Reading a nanobody's interface with a DUF1416 protein

A phenylalanine stands out from one strand of the target, offering a flat, nonpolar ring at a site rich in small and polar residues. The target is a DUF1416 domain-containing protein from an Actinomycetes bacterium, and the binder is a 120-residue nanobody. Every structure and every change in binding described here is computed, and none has been measured.

Target sequence: MCGANPERTQTGDYAITGTVAVDGVRRPGAYVRLLDKDGEFVAESPTSREGSFAFFAAPGDWTVRLILPTGSIDRRTVLTEKGGASVEFAV

Starting nanobody: QVQLQESGGGLVQPGGSLRLSCAASGLILDDDYMSWYRQAPGKERELVATTNFEVDFTQYADSVKGRFTISRDNAKNTVSLQMNSLKPEDTAVYYCNLLSLIGGKPYFYWGQGTQVTVSS

Folding the sequences together gives this model.
């Protein structure tokens, strides 16, 4: 699914991007996981100093899981051939 | 404007190794992602590997895990792709890519590509 046209807009290569904010403040160092359609682990990343993250994946159904000391929060998203998806966590 | 310059491509025999480099210049942010993609004739472009300048994050395509290693060069905004145990199916144009997240919005920049050919 990578290998879309290299032009700037369509080379968005299928990325799931997003942010984590806690009580209205972007949270660095929070951990997020990418899970596939069967719920299997694919990748994990801490958020940046701006509370941001990205995962690179083929079009399909994905789940992004925010890991908190008190538990986890899941957000389902769909990557289409039209481009990336954005997932925001405001907790 | 961001500029990306790939280097290190060439012709190599099966089982051999190559190291690609990508240097980025212009406005580069610490939380930018730099990636390698490849495109073989008649195929769609695919992600090979990605890393981030700030956080400890890497992602690899299954077809290259254990053979390719992406790394950052501490001196500059440069990433390298060490490609070991090369196979004919690794033959492709390899592209460097940068993803910037500015205000949460993604911006992608591409290099011109470097040819890797694995052949007897």
């Amino acid at each position: 699914m990578c290998g879309a046209n290299p032009e700037r807009t369509q080379t968005g290569d299928y990325a799931i991007t997003g942010t984590v904010a806690v009580d209205g403040v972007r949270r660095p160092g929070a951990y997020v996981r990418l899970l596939d359609k069967d719920g299997e682990f694919v990748a994990e990343s801490p958020t940046s100093r701006e509370g941001s993250f990205a995962f690179f994946a083929a079009p399909g159904d994905w789940t992004v899981r925010l890991i908190l000391p008190t538990g986890s929060i899941d957000r389902r998203t769909v990557l289409t051939e039209k481009g990336g998806a954005s997932v925001e966590f405001a907790v | 404007q961001v500029q990306l310059q790939e280097s290190g491509g060439g012709l190599v025999q099966p089982g051999g190794s190559l190291r690609l480099s990508c240097a980025a210049s212009g406005l580069i942010l610490d939380d930018d992602y730099m990636s390698w993609y490849r495109q073989a004739p008649g195929k769609e472009r695919e992600l090979v590997a990605t890393t981030n300048f700030e956080v400890d994050f890497t992602q690899y395509a299954d077809s290259v895990k254990g053979r390719f290693t992406i790394s950052r060069d501490n001196a500059k905004n440069t990433v390298s792709l060490q490609m070991n145990s090369l196979k004919p199916e690794d033959t492709a144009v390899y592209y460097c890519n940068l993803l910037s997240l500015i205000g949460g919005k993604p911006y992608f920049y591409w290099g011109q590509g470097t040819q890797v050919t694995v052949s007897s």

That phenylalanine is target F56, and at the start the binder's Y33, L47, T50, Q59 and L99 gather around it. Binder F57, in the CDR2 loop, lies against target E44, S45 and F55, while binder D30 and E54 form salt bridges with target R49. Each variant makes one or more swaps in the parent, meaning the best design so far, and is compared with it. Swaps always name binder residues.

The first variant is L99F, in CDR3. Per the model, it probably enhances recognition of the target. The leucine touches only target F56, whereas the phenylalanine also reaches target A15 and T17. The pose shifts, and binder Q59 moves its packing from target F56 to A43. A broad ring plausibly covers these small strand residues better than a leucine can. This variant becomes the parent.

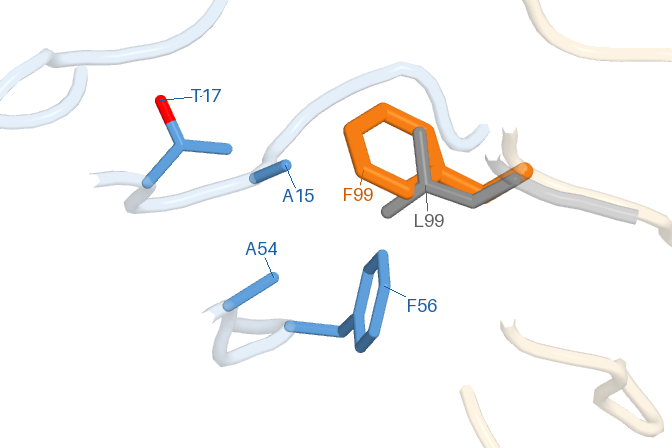
L99F beside target A15, T17, A54 and F56, with the old side chain gray, the new one orange and target residues blue. Here and below, any dashes link polar atoms that lie close in one sampled model; the text goes by what most predictions agree on, which may be fewer bonds.

For P106R with F108W, both in CDR3, the prediction reads: probably a better binder. The proline has no lasting contact, but the arginine hydrogen-bonds to target T17, S86 and the backbone of A85, and rests against T17 and G84. The tryptophan keeps the old ring's contacts with target D13 and F56, trading G12 for Y14 and A15. Binder Q59 also regains its packing against target F56. Either swap could help by covering more surface, and both are carried forward.

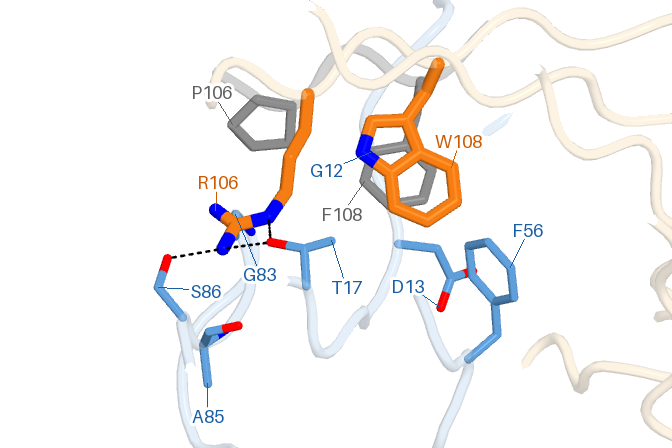
F108W and P106R with target G12, D13, T17, F56, A85 and S86.

My guess from the model is that Y33R in CDR1, together with W108T, weakens binding greatly. In the parent, the tyrosine hydrogen-bonds to the backbone of target A54 and lies against A54 and F56, and the tryptophan also touches F56. The variant cannot be placed reliably, so its contacts are unknown. Stripping these rings from around target F56 is a likely cause, though the blame cannot be divided. The parent stays.

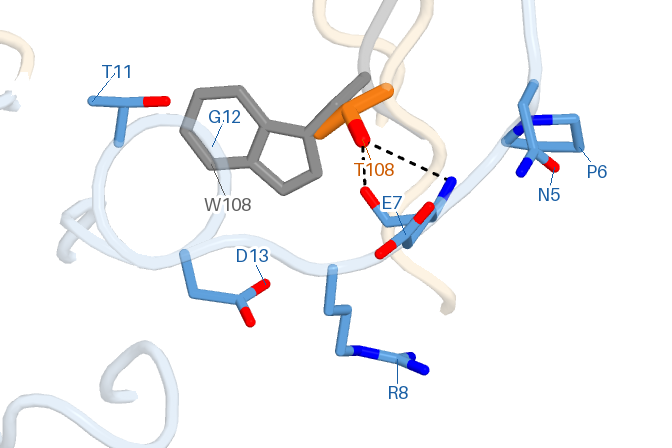
W108T with target residues including R8, T11, G12 and D13.

Per the model, D30W in CDR1 with L101N in CDR3 probably leaves recognition intact. The aspartate's salt bridge to target R49 gives way to a tryptophan lying against R49 and E50. The asparagine only grazes target T17, where the leucine packed, and binder R106 adds a hydrogen bond to the backbone of target A15. Gains and losses may cancel, or both positions may matter little. Neither swap is kept.

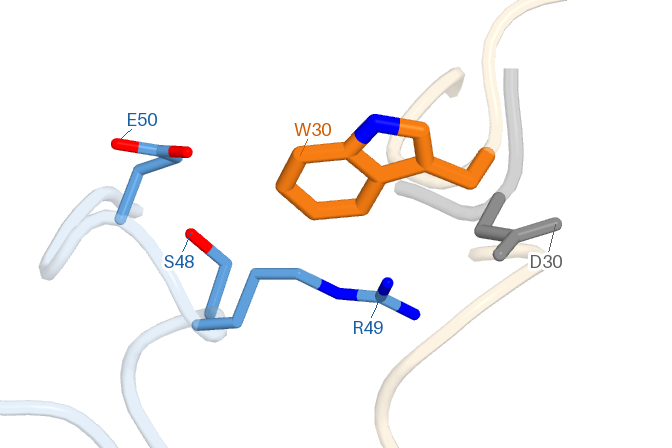
D30W with target S48, R49 and E50.

R106P on its own earns the computed verdict of probably a worse binder. Restoring the proline removes the hydrogen bonds to target T17, A85 and S86, with nothing steady in their place. Because binder W108 is still present, this variant shows that the arginine has an advantage of its own over proline, which is short, restricts the backbone and cannot donate a hydrogen bond. The parent keeps R106.

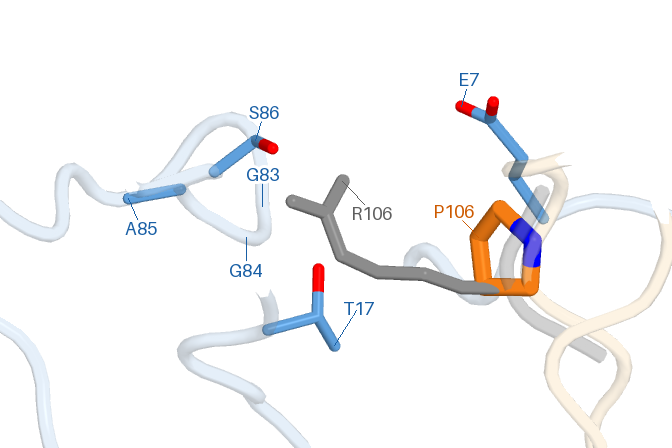
R106P with target T17, G84, A85 and S86.

I expect from the model that D56E in CDR2, paired with F99T, weakens binding sharply. Either acid at binder position 56 only brushes target P46. The threonine still touches target F56 but no longer reaches A15 or T17, and in the shifted pose binder R106 loses its hydrogen bonds to target T17 and A85. The contacts point toward the missing ring, which may help seat CDR3, although the pair cannot prove it. Both swaps are dropped.

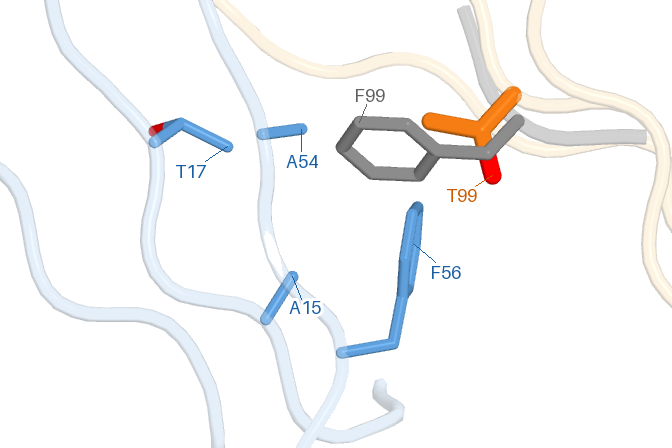
F99T with target A15, T17, A54 and F56.

According to the model, D30G with R106P probably impairs recognition. The glycine gives up the salt bridge to target R49, and the proline gives up the contacts around target T17 and S86. As the pose moves, binder E54 loses its packing and backbone hydrogen bond at target R49, while binder D31 gains a hydrogen bond to target S52. R106P is already unfavorable alone, so we learn little about the glycine. The parent is unchanged.

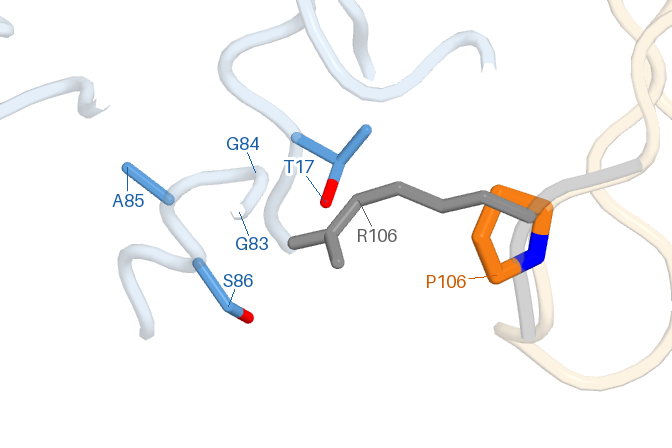
R106P with target T17 and the stretch from G83 to S86.

For F57R, in CDR2, the prediction is probably a much worse binder. The phenylalanine lies across target E44, S45 and F55. The arginine touches S45 and hydrogen-bonds to the backbone of E44, but it loses F55 and forms no salt bridge. The pose shifts, and binder Q59 stops packing against target A43 and F56. A nearby acid can make a positive charge look attractive, yet this patch seems to prefer a flat, nonpolar face. Binder F57 stays.

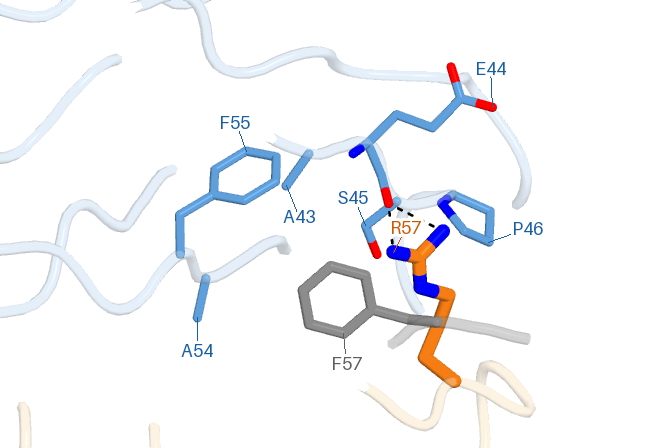
F57R with target A43, E44, S45, P46 and F55.

My reading of the prediction is that R106Q leaves binding about unchanged. The glutamine only skims target A15, T17 and G84, and the arginine's hydrogen bonds are gone. Those bonds therefore cannot be the whole reason arginine outperforms proline. Perhaps a long, flexible, polar residue is enough to suit this part of the loop, but the contacts do not settle it. With no gain, the parent retains arginine.

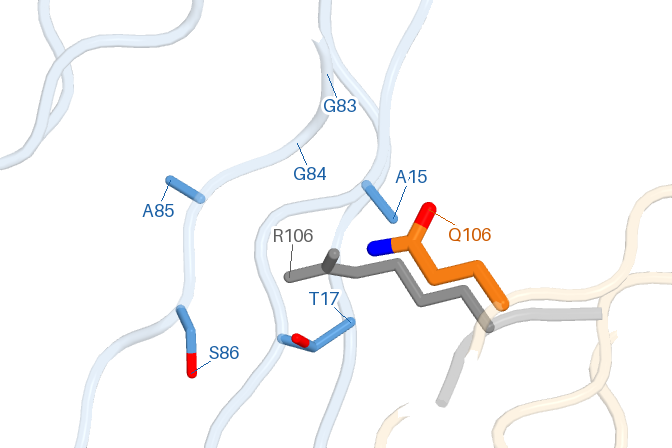
R106Q with target A15, T17, G84, A85 and S86.

Per the model, W108R probably impairs recognition of the target. The arginine makes a salt bridge with target D13, hydrogen-bonds to its backbone and still touches F56, but the tryptophan's packing against target Y14 and A15 disappears. Surface charges are already well served by water, so pairing them may repay less than a broad ring covering the same area. The swap is not kept.

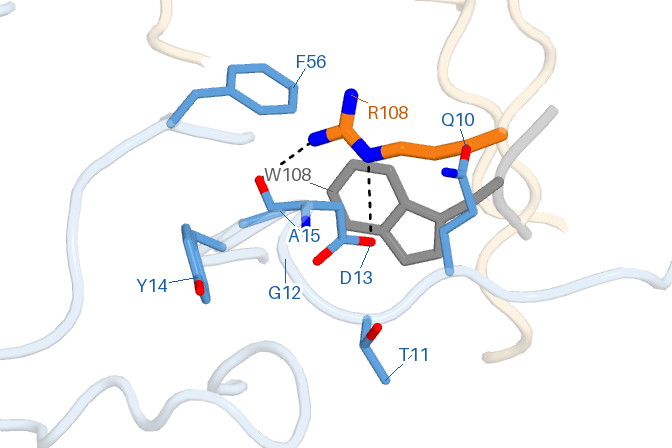
W108R with target D13, Y14, A15 and F56.

F57L with R106V is marked by the model as probably a far worse binder. The leucine scarcely reaches target E44 and leaves S45 and F55, while the valine makes only a glancing contact with target T17. The pose shifts, separating binder D30 from target R49 and undoing the packing of binder Q59 against target A43 and F56. That last loss echoes F57R and suggests that the ring helps position CDR2, though the valine may share the blame. The parent stands.

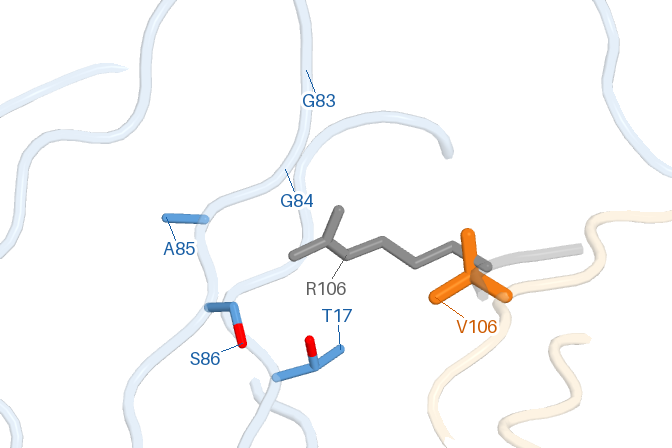
R106V with target T17, G84, A85 and S86.

My guess, following the model, is that D31F in CDR1 with W108F weakens binding. Binder position 31 goes from faint contact to packing against target S48, S52 and F53. At position 108, however, the smaller ring keeps only target D13, losing Y14, A15 and F56. The shifted pose also breaks the salt bridge from binder E54 to target R49. Whatever the new CDR1 packing offers, it appears not to cover the losses, and neither swap is kept.

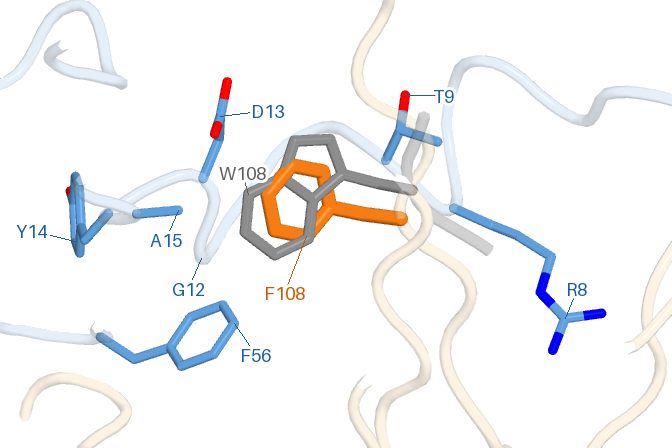
W108F with target G12, D13, Y14, A15 and F56.

In the model, E54D in CDR2 with R106P probably impairs recognition severely. Aspartate, one carbon shorter than glutamate, keeps the salt bridge to target R49 but loses the backbone hydrogen bond and the packing against S48 and R49. The proline again finds no stable partner, and the pose shifts so that framework residues Y37 and W110 of the binder meet target G12. The drop exceeds that for R106P alone, hinting that the shorter acid adds a cost here. Both swaps are discarded.

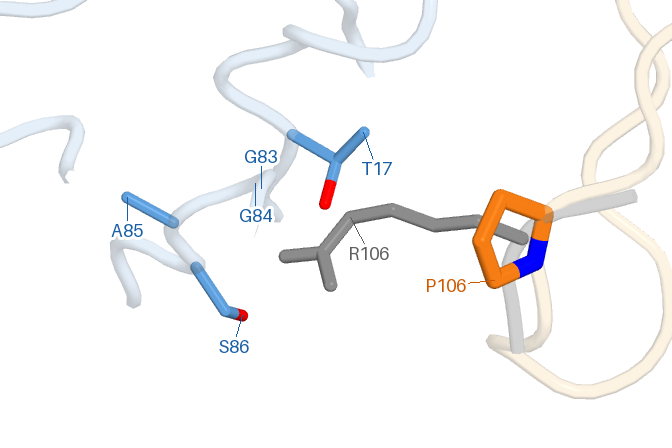
R106P beside target T17, G83, G84, A85 and S86.

For E54D with W108F, the computed verdict is probably a worse binder. The aspartate again holds only its salt bridge to target R49. The phenylalanine touches target D13 and F56 but misses Y14 and A15, and in the altered pose binder R106 trades its hydrogen bond to target S86 for one to the backbone of A15. Both swaps shorten a side chain, so lost reach at either could be responsible. The parent remains.

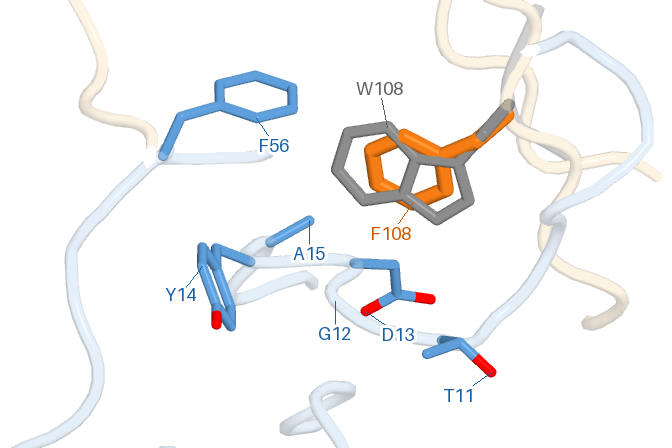
W108F with target T11, D13, Y14, A15 and F56.

I take the model to say that R106N with W108Y weakens binding. The asparagine hardly touches target A15 and T17 and makes none of the arginine's hydrogen bonds. The tyrosine sits loosely near target R8, D13, Y14 and A15, and both it and binder Q59 lack the parent's packing against target F56. Being aromatic may not suffice at position 108, although the asparagine clouds that inference. Neither swap goes forward.

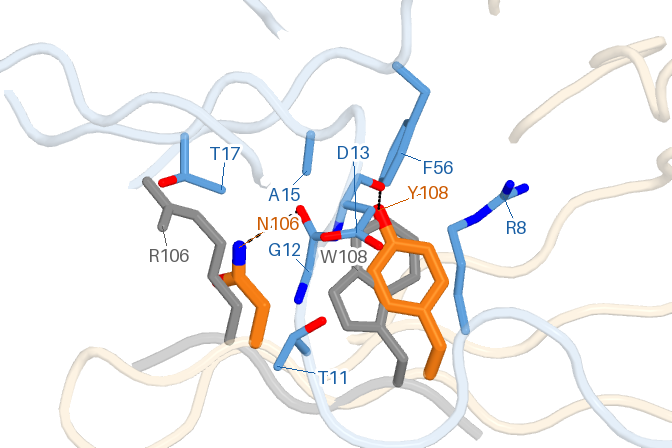
W108Y and R106N with target R8, D13, A15, T17 and F56.

Per the model, E54P with V55Y, both in CDR2, probably enhances recognition of the target. The glutamate's contacts with target S48 and R49 vanish, as does the valine's with P46, and neither new residue touches the target consistently. Instead the pose shifts, bringing binder D31 against target S48 and binder D56 against target P46. The swapped residues' own contacts do not explain the gain. Proline may stiffen the loop in a useful shape, but neither swap is tested alone. This variant becomes the parent.

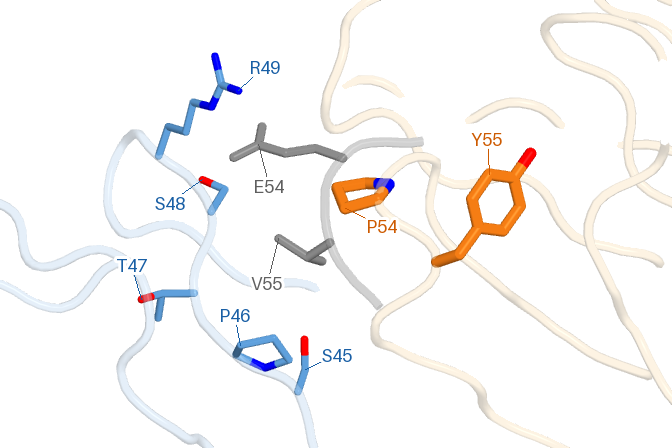
E54P and V55Y with the target stretch from S45 to R49.

Y33M with Q59V, in CDR1 and CDR2, comes out of the computation as probably a far worse binder. In the parent, the tyrosine and glutamine hydrogen-bond to the backbones of target A54 and F56, respectively, and both press against F56. No dependable pose emerges for the variant. Methionine and valine offer nonpolar surface but are poor substitutes for those polar groups, which plausibly hold the binder in register with the strand. The parent is retained.

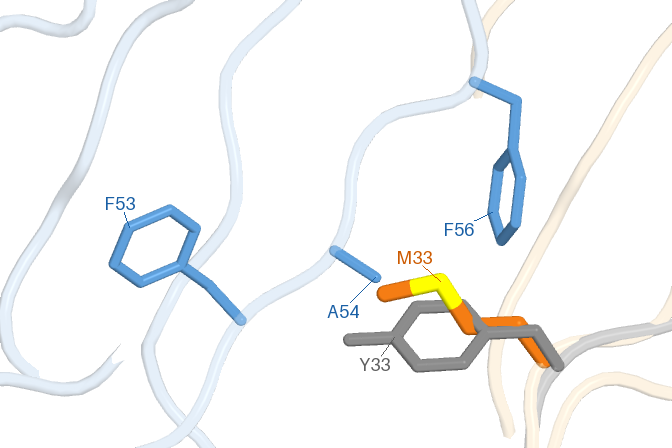
Y33M, with the variant laid onto the parent's pose, beside target F53, A54 and F56.

My expectation from the model is that D31E with Y33L, both in CDR1, weakens binding greatly. The parent's aspartate rests against target S48, and its tyrosine engages A54 and F56. The variant's placement is again too uncertain for new contacts to be read. Every variant lacking binder Y33 has ended this way, which implicates its ring and hydroxyl, although each also carries a second swap. These swaps are dropped.

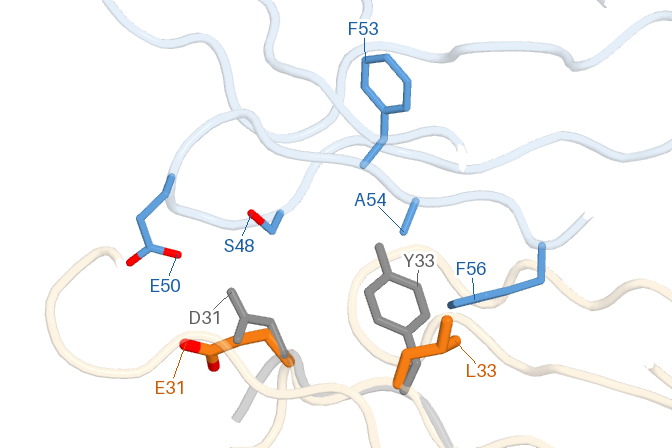
Y33L and D31E, with the variant laid onto the parent's pose, beside target S48, E50, A54 and F56.

Per the model, R106Y probably impairs recognition severely. In this parent the arginine forms a salt bridge with target D13 as well as hydrogen bonds to T17, A85 and S86. The tyrosine keeps only packing against T17. The pose shifts, taking binder D56 off target P46 and binder L101 off target T17. Since glutamine is tolerated in the previous parent, a rigid, bulky ring that fits poorly may matter as much as the lost bonds. The swap is not kept.

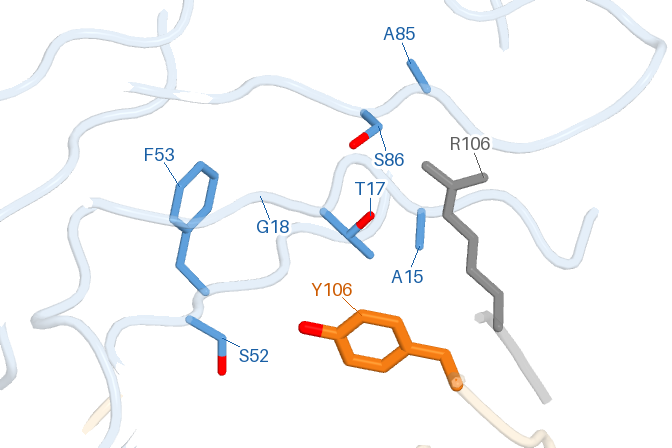
R106Y with target A15, T17, A85 and S86.

The best design overall carries E54P, V55Y, L99F, P106R and F108W. It is predicted to bind far better than the starting nanobody, and its interface is modelled with confidence.

Final nanobody: QVQLQESGGGLVQPGGSLRLSCAASGLILDDDYMSWYRQAPGKERELVATTNFPYDFTQYADSVKGRFTISRDNAKNTVSLQMNSLKPEDTAVYYCNLFSLIGGKRYWYWGQGTQVTVSS

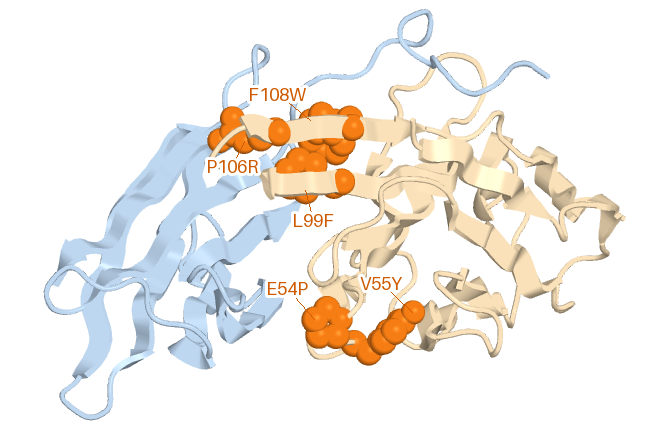
The whole final complex, with the target pale blue, the binder pale orange and the side chains that differ from the start as orange spheres.

The predictions favor a binder that surrounds target F56 and covers the neighboring strands with aromatic rings. In CDR3, that means phenylalanine at 99, over target A15, T17, A54 and F56, and tryptophan at 108, spanning target D13 to A15 and F56. In CDR2, it means phenylalanine at 57, against target E44, S45 and F55. They also favor keeping binder Y33 and Q59, which combine packing with hydrogen bonds to the target's backbone, though that evidence comes from paired swaps.

At binder position 106 the predictions favor a long, flexible, polar side chain, with arginine retained and glutamine tolerated, and they disfavor proline and tyrosine. Binder positions 30 and 101 appear more forgiving, and salt bridges to target R49 seem dispensable when proline and tyrosine occupy positions 54 and 55. The main thing to avoid is exchanging a well-packed ring for a smaller or charged side chain, even one that gains a hydrogen bond or a salt bridge.